Minibinder variants against a Streptomyces nitroreductase/quinone reductase family protein

The target is a nitroreductase/quinone reductase family protein from Streptomyces, or possibly one domain of it.

Target sequence: MLLTYTGRKSGRRITIPVGYFDWEPGTVLASTFAHSTWIPNLRTGPTGRLRIRGRDYEAVPTVIEDHTAITELLGVFADRKSPREAKMVGLPGDRKPTPEELHEAGAPRRFVLFQLQT

Starting binder sequence: MEDFYDVNPEFEDEDSAEAFLRELSRAYEKSRGKGRSISREDVLSLLKKYAILDDDEIKDYADQFMEYFAKLN

In silico complex, binder last:
């Protein structure tokens, strides 16, 4: 998908390509690394614009960076998503991950839950 | 090519980003069809054409893309 936000330093509109997963109805889950430079821009603005499969949405971000919340999120992710999708976030694809594996896969990552506005 | 992007270069708008991704995917698939990896020079040229980055940032993102493509092969 494409994410468009206002840069906190420049004040200009910036568009980036971001990996995402369909999540709950009306939401998408974006995954990135903890050192990603774009996450701080979402904390200071109320909304971003997403382009998903050729359609544009205003979206409200919730940054998920608490390690306990990420571990719990990955537990839910492993239950809902395919083996291929689990491997994309560093989880085993062919069995239920252990609590330690969930924590280890989550350590280098951050997540942003986007609520799409119709 | 996978839909999951861990490399996030910056663009002025959605149209520029889409054009970059389309041309990058085309170049990747063309090279793969010949049993080769996409060249760093091709990635650099596409970043220079579309991205809103300085020269040092373009070089850094090109290296990140080359690392990403190496994992796909």
């Amino acid at each position: 998908m494409l994410l468009t936000y206002t840069g906190r330093k420049s004040g200009r509109r910036i568009t980036i390509p971001v990996g995402y997963f369909d999540w709950e109805p009306g939401t998408v889950l974006a995954s990135t690394f903890a050192h990603s430079t774009w996450i701080p821009n979402l904390r200071t603005g109320p909304t971003g614009r997403l382009r998903i499969r050729g359609r544009d949405y205003e979206a409200v971000p919730t940054v998920i960076e608490d390690h306990t919340a990420i571990t719990e999120l990955l537990g839910v992710f492993a239950d809902r998503k395919s083996p291929r999708e689990a491997k994309m976030v560093g989880l085993p694809g062919d069995r239920k991950p252990t609590p330690e594996e969930l924590h280890e896969a989550g350590a280098p990552r951050r997540f942003v839950l986007f609520q799409l506005q119709t | 090519m996978e839909d999951f992007y861990d490399v996030n270069p910056e663009f002025e708008d959605e149209d520029s980003a889409e054009a970059f991704l389309r041309e990058l995917s085309r170049a990747y698939e063309k090279s793969r069809g010949k049993g080769r990896s996409i060249s760093r020079e091709d990635v650099l040229s596409l970043l220079k054409k579309y991205a809103i980055l300085d020269d040092d940032e373009i070089k850094d993102y090109a290296d990140q893309f080359m690392e990403y493509f190496a994992k796909l092969n």

All structures and effects described here come from computer prediction, not from measurement.

The first variant makes three swaps in the starting binder, which serves as the reference: Y5W, D15Y and E18Y. Binder Tyr5 only grazes target Pro17, Val18 and Gly19. Binder Asp15 and Glu18 form salt bridges with target Arg51, and Glu18 also rests against target Leu2. Computed binding goes down sharply. Trp5 reaches target Val18, Gly19 and Met88, but both salt bridges disappear. Lost charge pairing is a plausible cause, though the swaps cannot be separated.

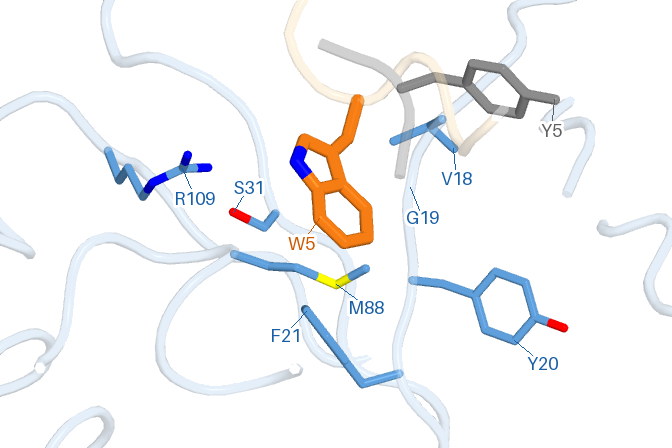
Y5W near target Val18, Gly19 and Met88, with the old side chain in gray, the new one in orange and target residues in blue. Each close-up shows one of several predicted models, with close polar atoms joined by dashes; the text counts only contacts that most of the models share.

E14R changes a glutamate in the binder's first helix that lies against target Leu2 and Arg51, hydrogen-bonds to Thr4 and pairs with Arg49. Predicted affinity is lower. The arginine finds a salt bridge with target Asp56, but it brings positive charge close to Arg49 and Arg51, and the repulsion probably outweighs the gain.

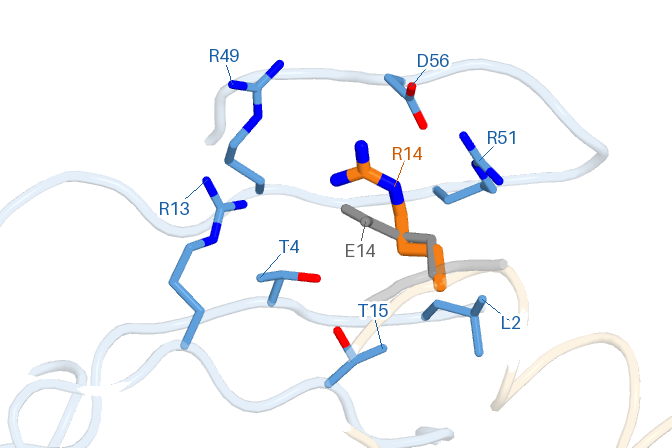
E14R with target Leu2, Thr4, Arg49, Arg51 and Asp56.

The next variant combines F11Y, E12D and A17S. Binder Phe11 makes a backbone-to-backbone hydrogen bond with target Thr15 and leans on Pro17. Binder Glu12 brushes target Arg13 and Thr15, and binder Ala17 sits against target Leu2. The set is predicted to impair binding severely. No reliable bound arrangement emerges, so there are no new contacts to read. Adding hydroxyl groups at two nonpolar contacts may be the problem.

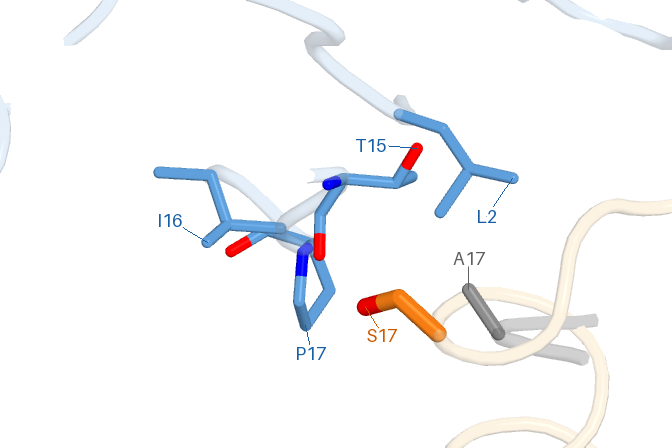
A17S, overlaid on the reference's pose, with target Leu2, Thr15, Ile16 and Pro17.

D6G, E14V and I52D come together. Binder Asp6 touches target Phe33 and pairs with Arg109, binder Glu14 has its polar links to target Thr4 and Arg49, and binder Ile52 has no lasting partner. Computed binding is essentially unchanged, and the reference stays. Both acids' salt bridges are gone, but Val14 still meets target Leu2 and Arg51, while binder Tyr5 picks up target Phe33 and Arg109. Either those bridges matter little or the new contacts compensate.

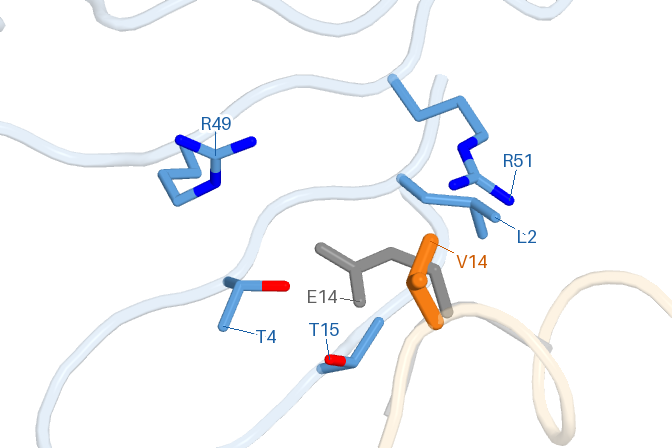
E14V with target Leu2, Thr4, Thr15, Arg49 and Arg51.

A17I, on its own, enlarges the binder alanine that lies against target Leu2. Predicted affinity is much lower. The binder can no longer be placed with confidence, which suggests that the helix sits too close to the target here to admit a bulky, branched side chain.

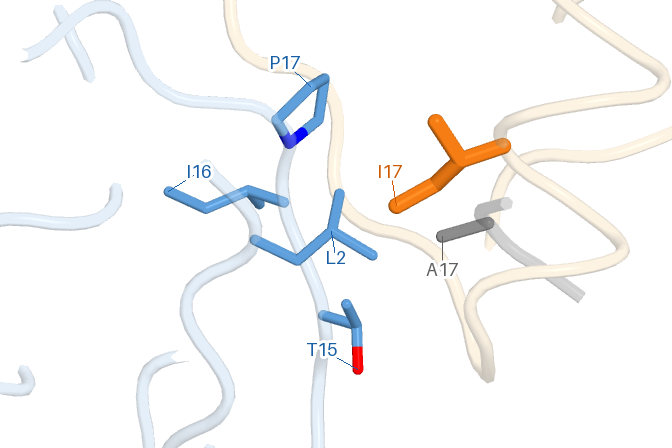
A17I with target Leu2, Thr15, Ile16 and Pro17.

Another variant carries D6G, N8E and A27V. Binder Asp6 contacts target Phe33 and Arg109. Binder Asn8 nestles against target Ile16 and Trp38 and hydrogen-bonds to Trp38 and the Pro17 backbone, while binder Ala27 makes no regular contact. Computed binding goes up, and this becomes the reference. Glu8 hydrogen-bonds to target Thr32, Ser36 and Trp38, whereas Gly6 hardly engages and Val27 stays out of the interface. A carboxylate suits this cluster of hydrogen-bond donors, making N8E the likeliest contributor, though it is not isolated here.

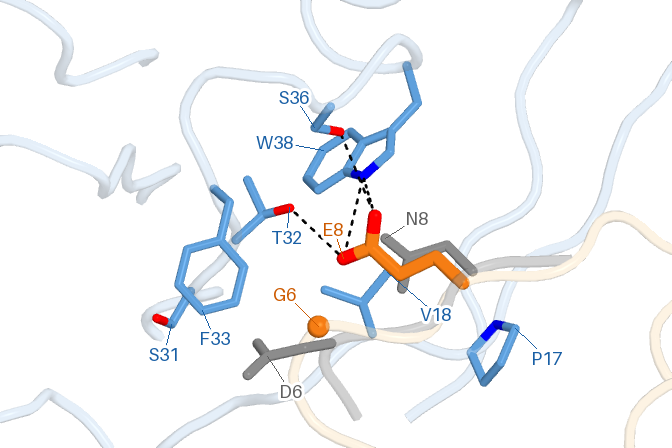
N8E and D6G with target Thr32, Phe33, Ser36 and Trp38.

E2D, E14V and I52D follow. Binder Glu2 has no consistent partner, binder Ile52 skims target Arg12, and binder Glu14 still contacts target Leu2, Thr4, Arg49 and Arg51. The combination is predicted to improve binding, and all three swaps enter the reference. Asp2 reaches target Tyr20 and the Met1 backbone, Val14 fits among target Leu2, Thr15 and Arg51, and Asp52 holds no stable contact. E14V and I52D were part of a neutral variant earlier, so the gain may come from Asp2 or from the changed background.

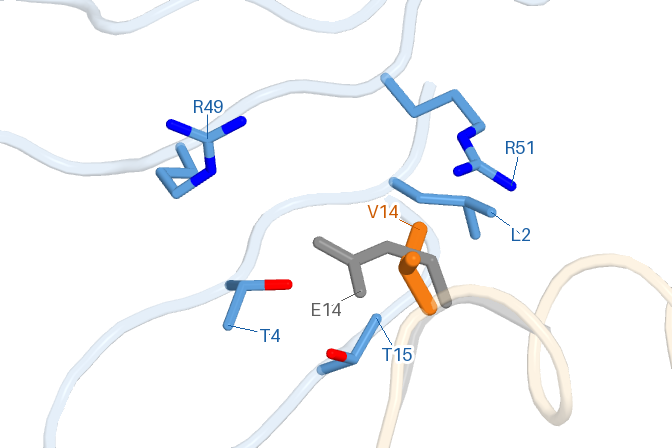
E14V in the updated binder, with target Leu2, Thr4, Thr15, Arg49 and Arg51.

E8D shortens the binder glutamate that hydrogen-bonds to target Thr32, Ser36 and Trp38. Computed binding goes down steeply. Asp8 keeps the bond to Trp38 and touches target Ile16, but misses Thr32 and Ser36. Since the charge is the same, reach appears to be what counts.

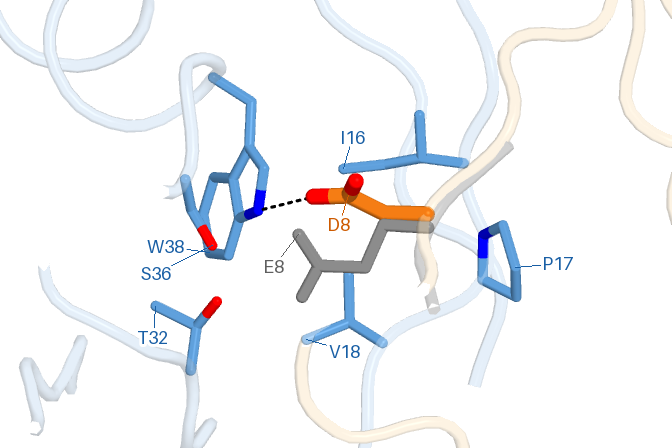
E8D with target Ile16, Thr32, Ser36 and Trp38.

D3Q replaces a binder aspartate that has only a glancing contact with target Arg84. Predicted affinity holds about level, and the swap is not kept. Gln3 lies along target Gly19 and Tyr20 and hydrogen-bonds to the Tyr20 backbone, and binder Tyr5 gains contacts on the same stretch. These additions do not explain the flat result.

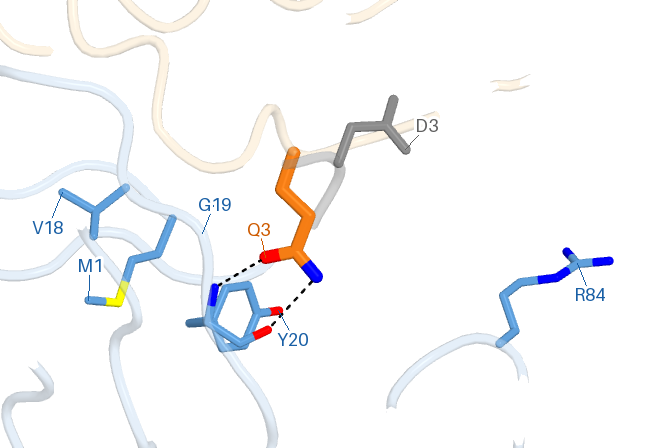
D3Q with target Gly19, Tyr20 and Arg84.

D2N, F11W and D13I are tried as a set. Binder Asp2 contacts target Met1 and Tyr20, binder Phe11 holds target Thr15 and Pro17, and binder Asp13 just brushes Thr15. Binding is predicted to be heavily impaired. The complex has no dependable pose. Both variants that enlarge Phe11 end this way, hinting at a tight fit, but each includes other swaps.

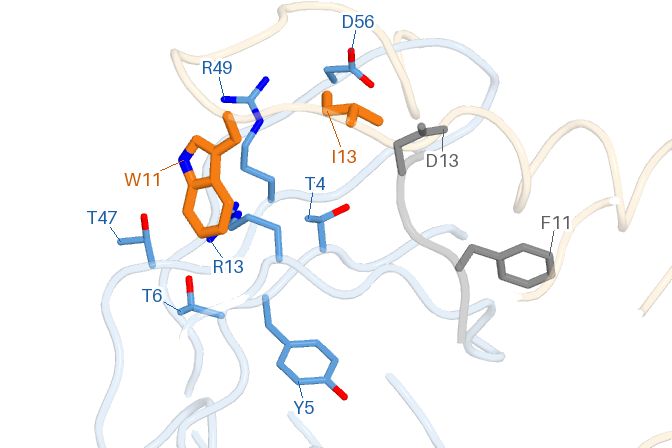
F11W and D13I, overlaid on the reference's pose, with target Thr4, Tyr5, Thr6 and Arg13.

D3Q returns, with F4L and E29R. Binder Asp3 grazes target Arg84, and binder Phe4 and Glu29 have no persistent contacts. Predicted affinity is higher, and the variant takes over as the reference. Gln3 bonds to the target Tyr20 backbone and touches Gly19, Tyr20 and Met88. Leu4 settles on target Pro17, binder Tyr5 gains Met88, and Arg29 finds no partner. As D3Q alone was neutral, the added nonpolar contact from Leu4 may help, perhaps in concert with Gln3.

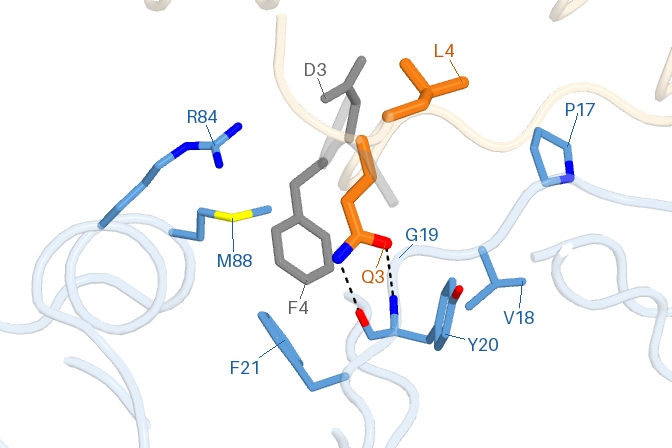
D3Q and F4L with target Pro17, Gly19, Tyr20 and Met88.

The next swaps are P9A, L21Y and D52I. Binder Pro9 rests on target Pro17, binder Leu21 spans target Leu2 and Pro17, and binder Asp52 now forms a salt bridge with target Arg12. Computed binding goes down a long way. Ala9 makes only faint contacts, Tyr21 loses Leu2, and the salt bridge vanishes. Binder Gln3 and Leu4 also lose contacts, so the whole loop may have loosened without its rigid proline.

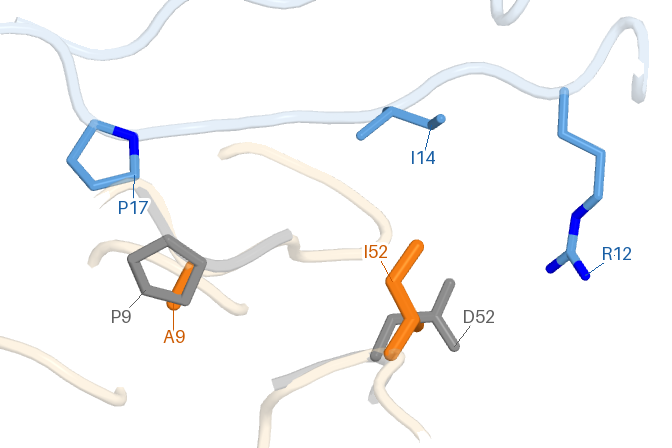
P9A and D52I with target Arg12, Ile14 and Pro17.

Q3N, E12A and D15P alter the binder's Gln3, which contacts target Gly19, Tyr20 and Met88, its Glu12, which skims target Arg13, and its Asp15, which pairs with target Arg51. Predicted affinity is far lower. No trustworthy complex is produced. Proline cannot form the salt bridge and may distort the helix, and asparagine has less reach than glutamine, so several causes are possible.

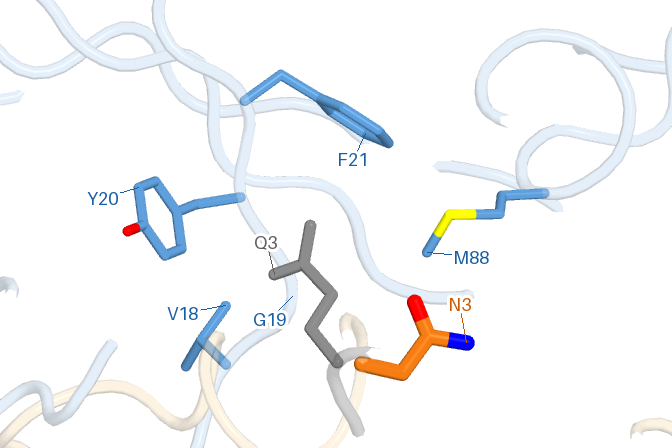
Q3N, overlaid on the reference's pose, with target Gly19, Tyr20 and Met88.

In the variant with L4M, P9G and A17G, the original binder residues are all nonpolar contacts: Leu4 and Pro9 with target Pro17, and Ala17 with target Leu2. Computed binding goes down drastically. The binder's position is again unresolved. The glycines remove contact surface and add flexibility, which could unsettle both the loop and the helix.

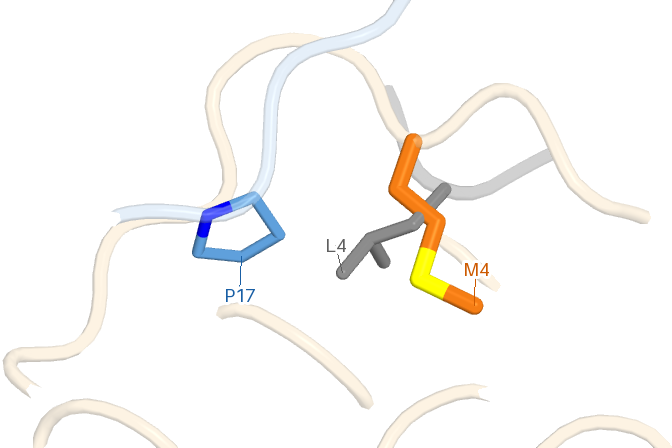
L4M beside target Pro17.

Q3I, D13H and D52Q are combined. Binder Gln3 bonds to the target Tyr20 backbone, binder Asp13 lightly touches target Thr15, and binder Asp52 pairs with target Arg12. Together they are predicted to impair binding. Ile3 contacts only target Val18, His13 remains marginal, and Gln52 loses the salt bridge. Binder Leu4 and Tyr5 also slip off target Pro17 and Met88. Either lost polar link could contribute.

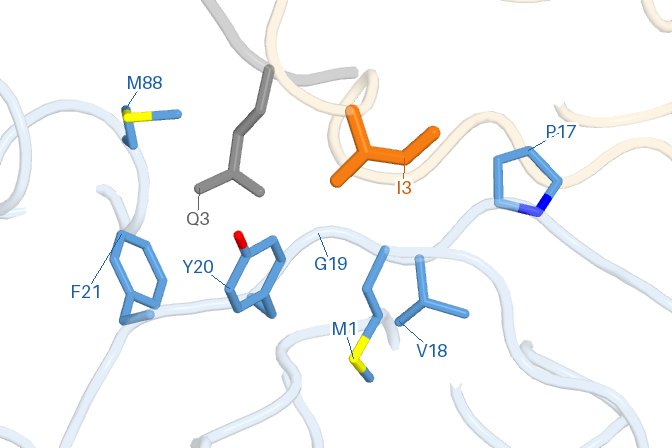
Q3I with target Val18, Gly19, Tyr20 and Met88.

E18D shortens a binder glutamate whose contact at this stage is a salt bridge with target Arg51. Predicted affinity is higher, and the swap joins the reference. Asp18 keeps the bridge and also rests against target Leu2. The shorter side chain probably lets the helix sit snugly while still pairing the charge.

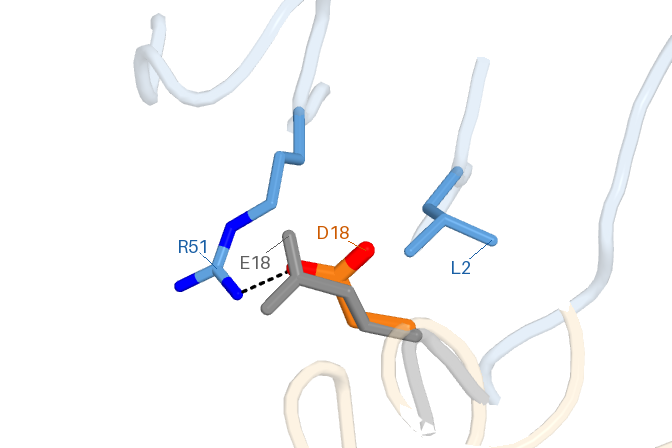
E18D with target Leu2 and Arg51.

Q3L puts leucine in place of the binder glutamine that lies against target Gly19, Tyr20 and Met88 and bonds to the Tyr20 backbone. Computed binding goes down. Leu3 touches target Phe21 and Met88, but its side chain cannot hydrogen-bond. As with isoleucine, nonpolar contact seems not to replace what the amide provides in this loop.

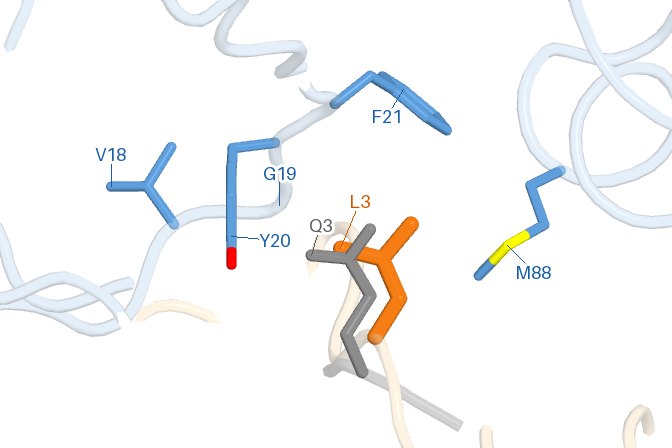
Q3L with target Gly19, Tyr20, Phe21 and Met88.

The best design overall is the reference after E18D. It carries E2D, D3Q, F4L, D6G, N8E, E14V, E18D, A27V, E29R and I52D. Its predicted affinity is much higher than that of the starting binder, and its interface is modelled with confidence.

Final binder sequence: MDQLYGVEPEFEDVDSADAFLRELSRVYRKSRGKGRSISREDVLSLLKKYADLDDDEIKDYADQFMEYFAKLN

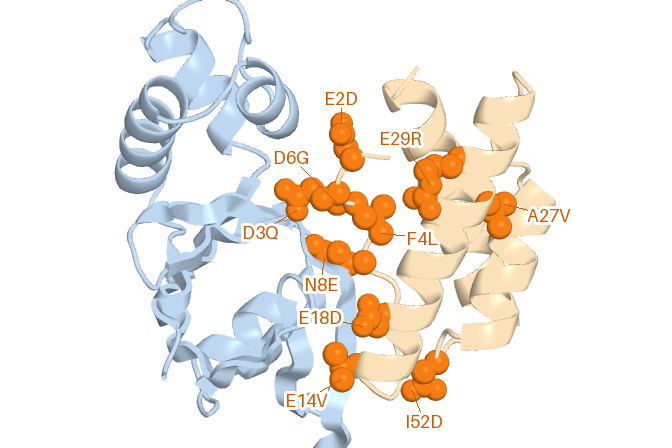
The final complex, with the target in pale blue, the binder in pale orange and side chains that differ from the start as orange spheres.

Against this target, the predictions favor an extended binder loop followed by a closely fitting helix. In the loop, the clearest preference is glutamate at position 8, long enough to reach target Thr32, Ser36 and Trp38. Glutamine at position 3 does better than leucine and bonds to the target Tyr20 backbone. Binder Leu4, Pro9 and Phe11 cover target Pro17, Phe11 pairs its backbone with target Thr15, and binder Tyr5 meets target Ser31, Phe33, Met88 and Arg109, although none of these four positions is tested alone.

On the helix, the predictions favor a small alanine at position 17 and nonpolar Val14 and Leu21 around target Leu2. Acids at positions 15 and 18 pair with target Arg51, with aspartate preferred at 18. They disfavor positive charge at position 14, bulk at 17, a shortened acid at 8 and a purely nonpolar side chain at 3. On the weaker evidence of combined swaps, they also disfavor enlarging Phe11, replacing Pro9 or giving up the salt bridges to target Arg51.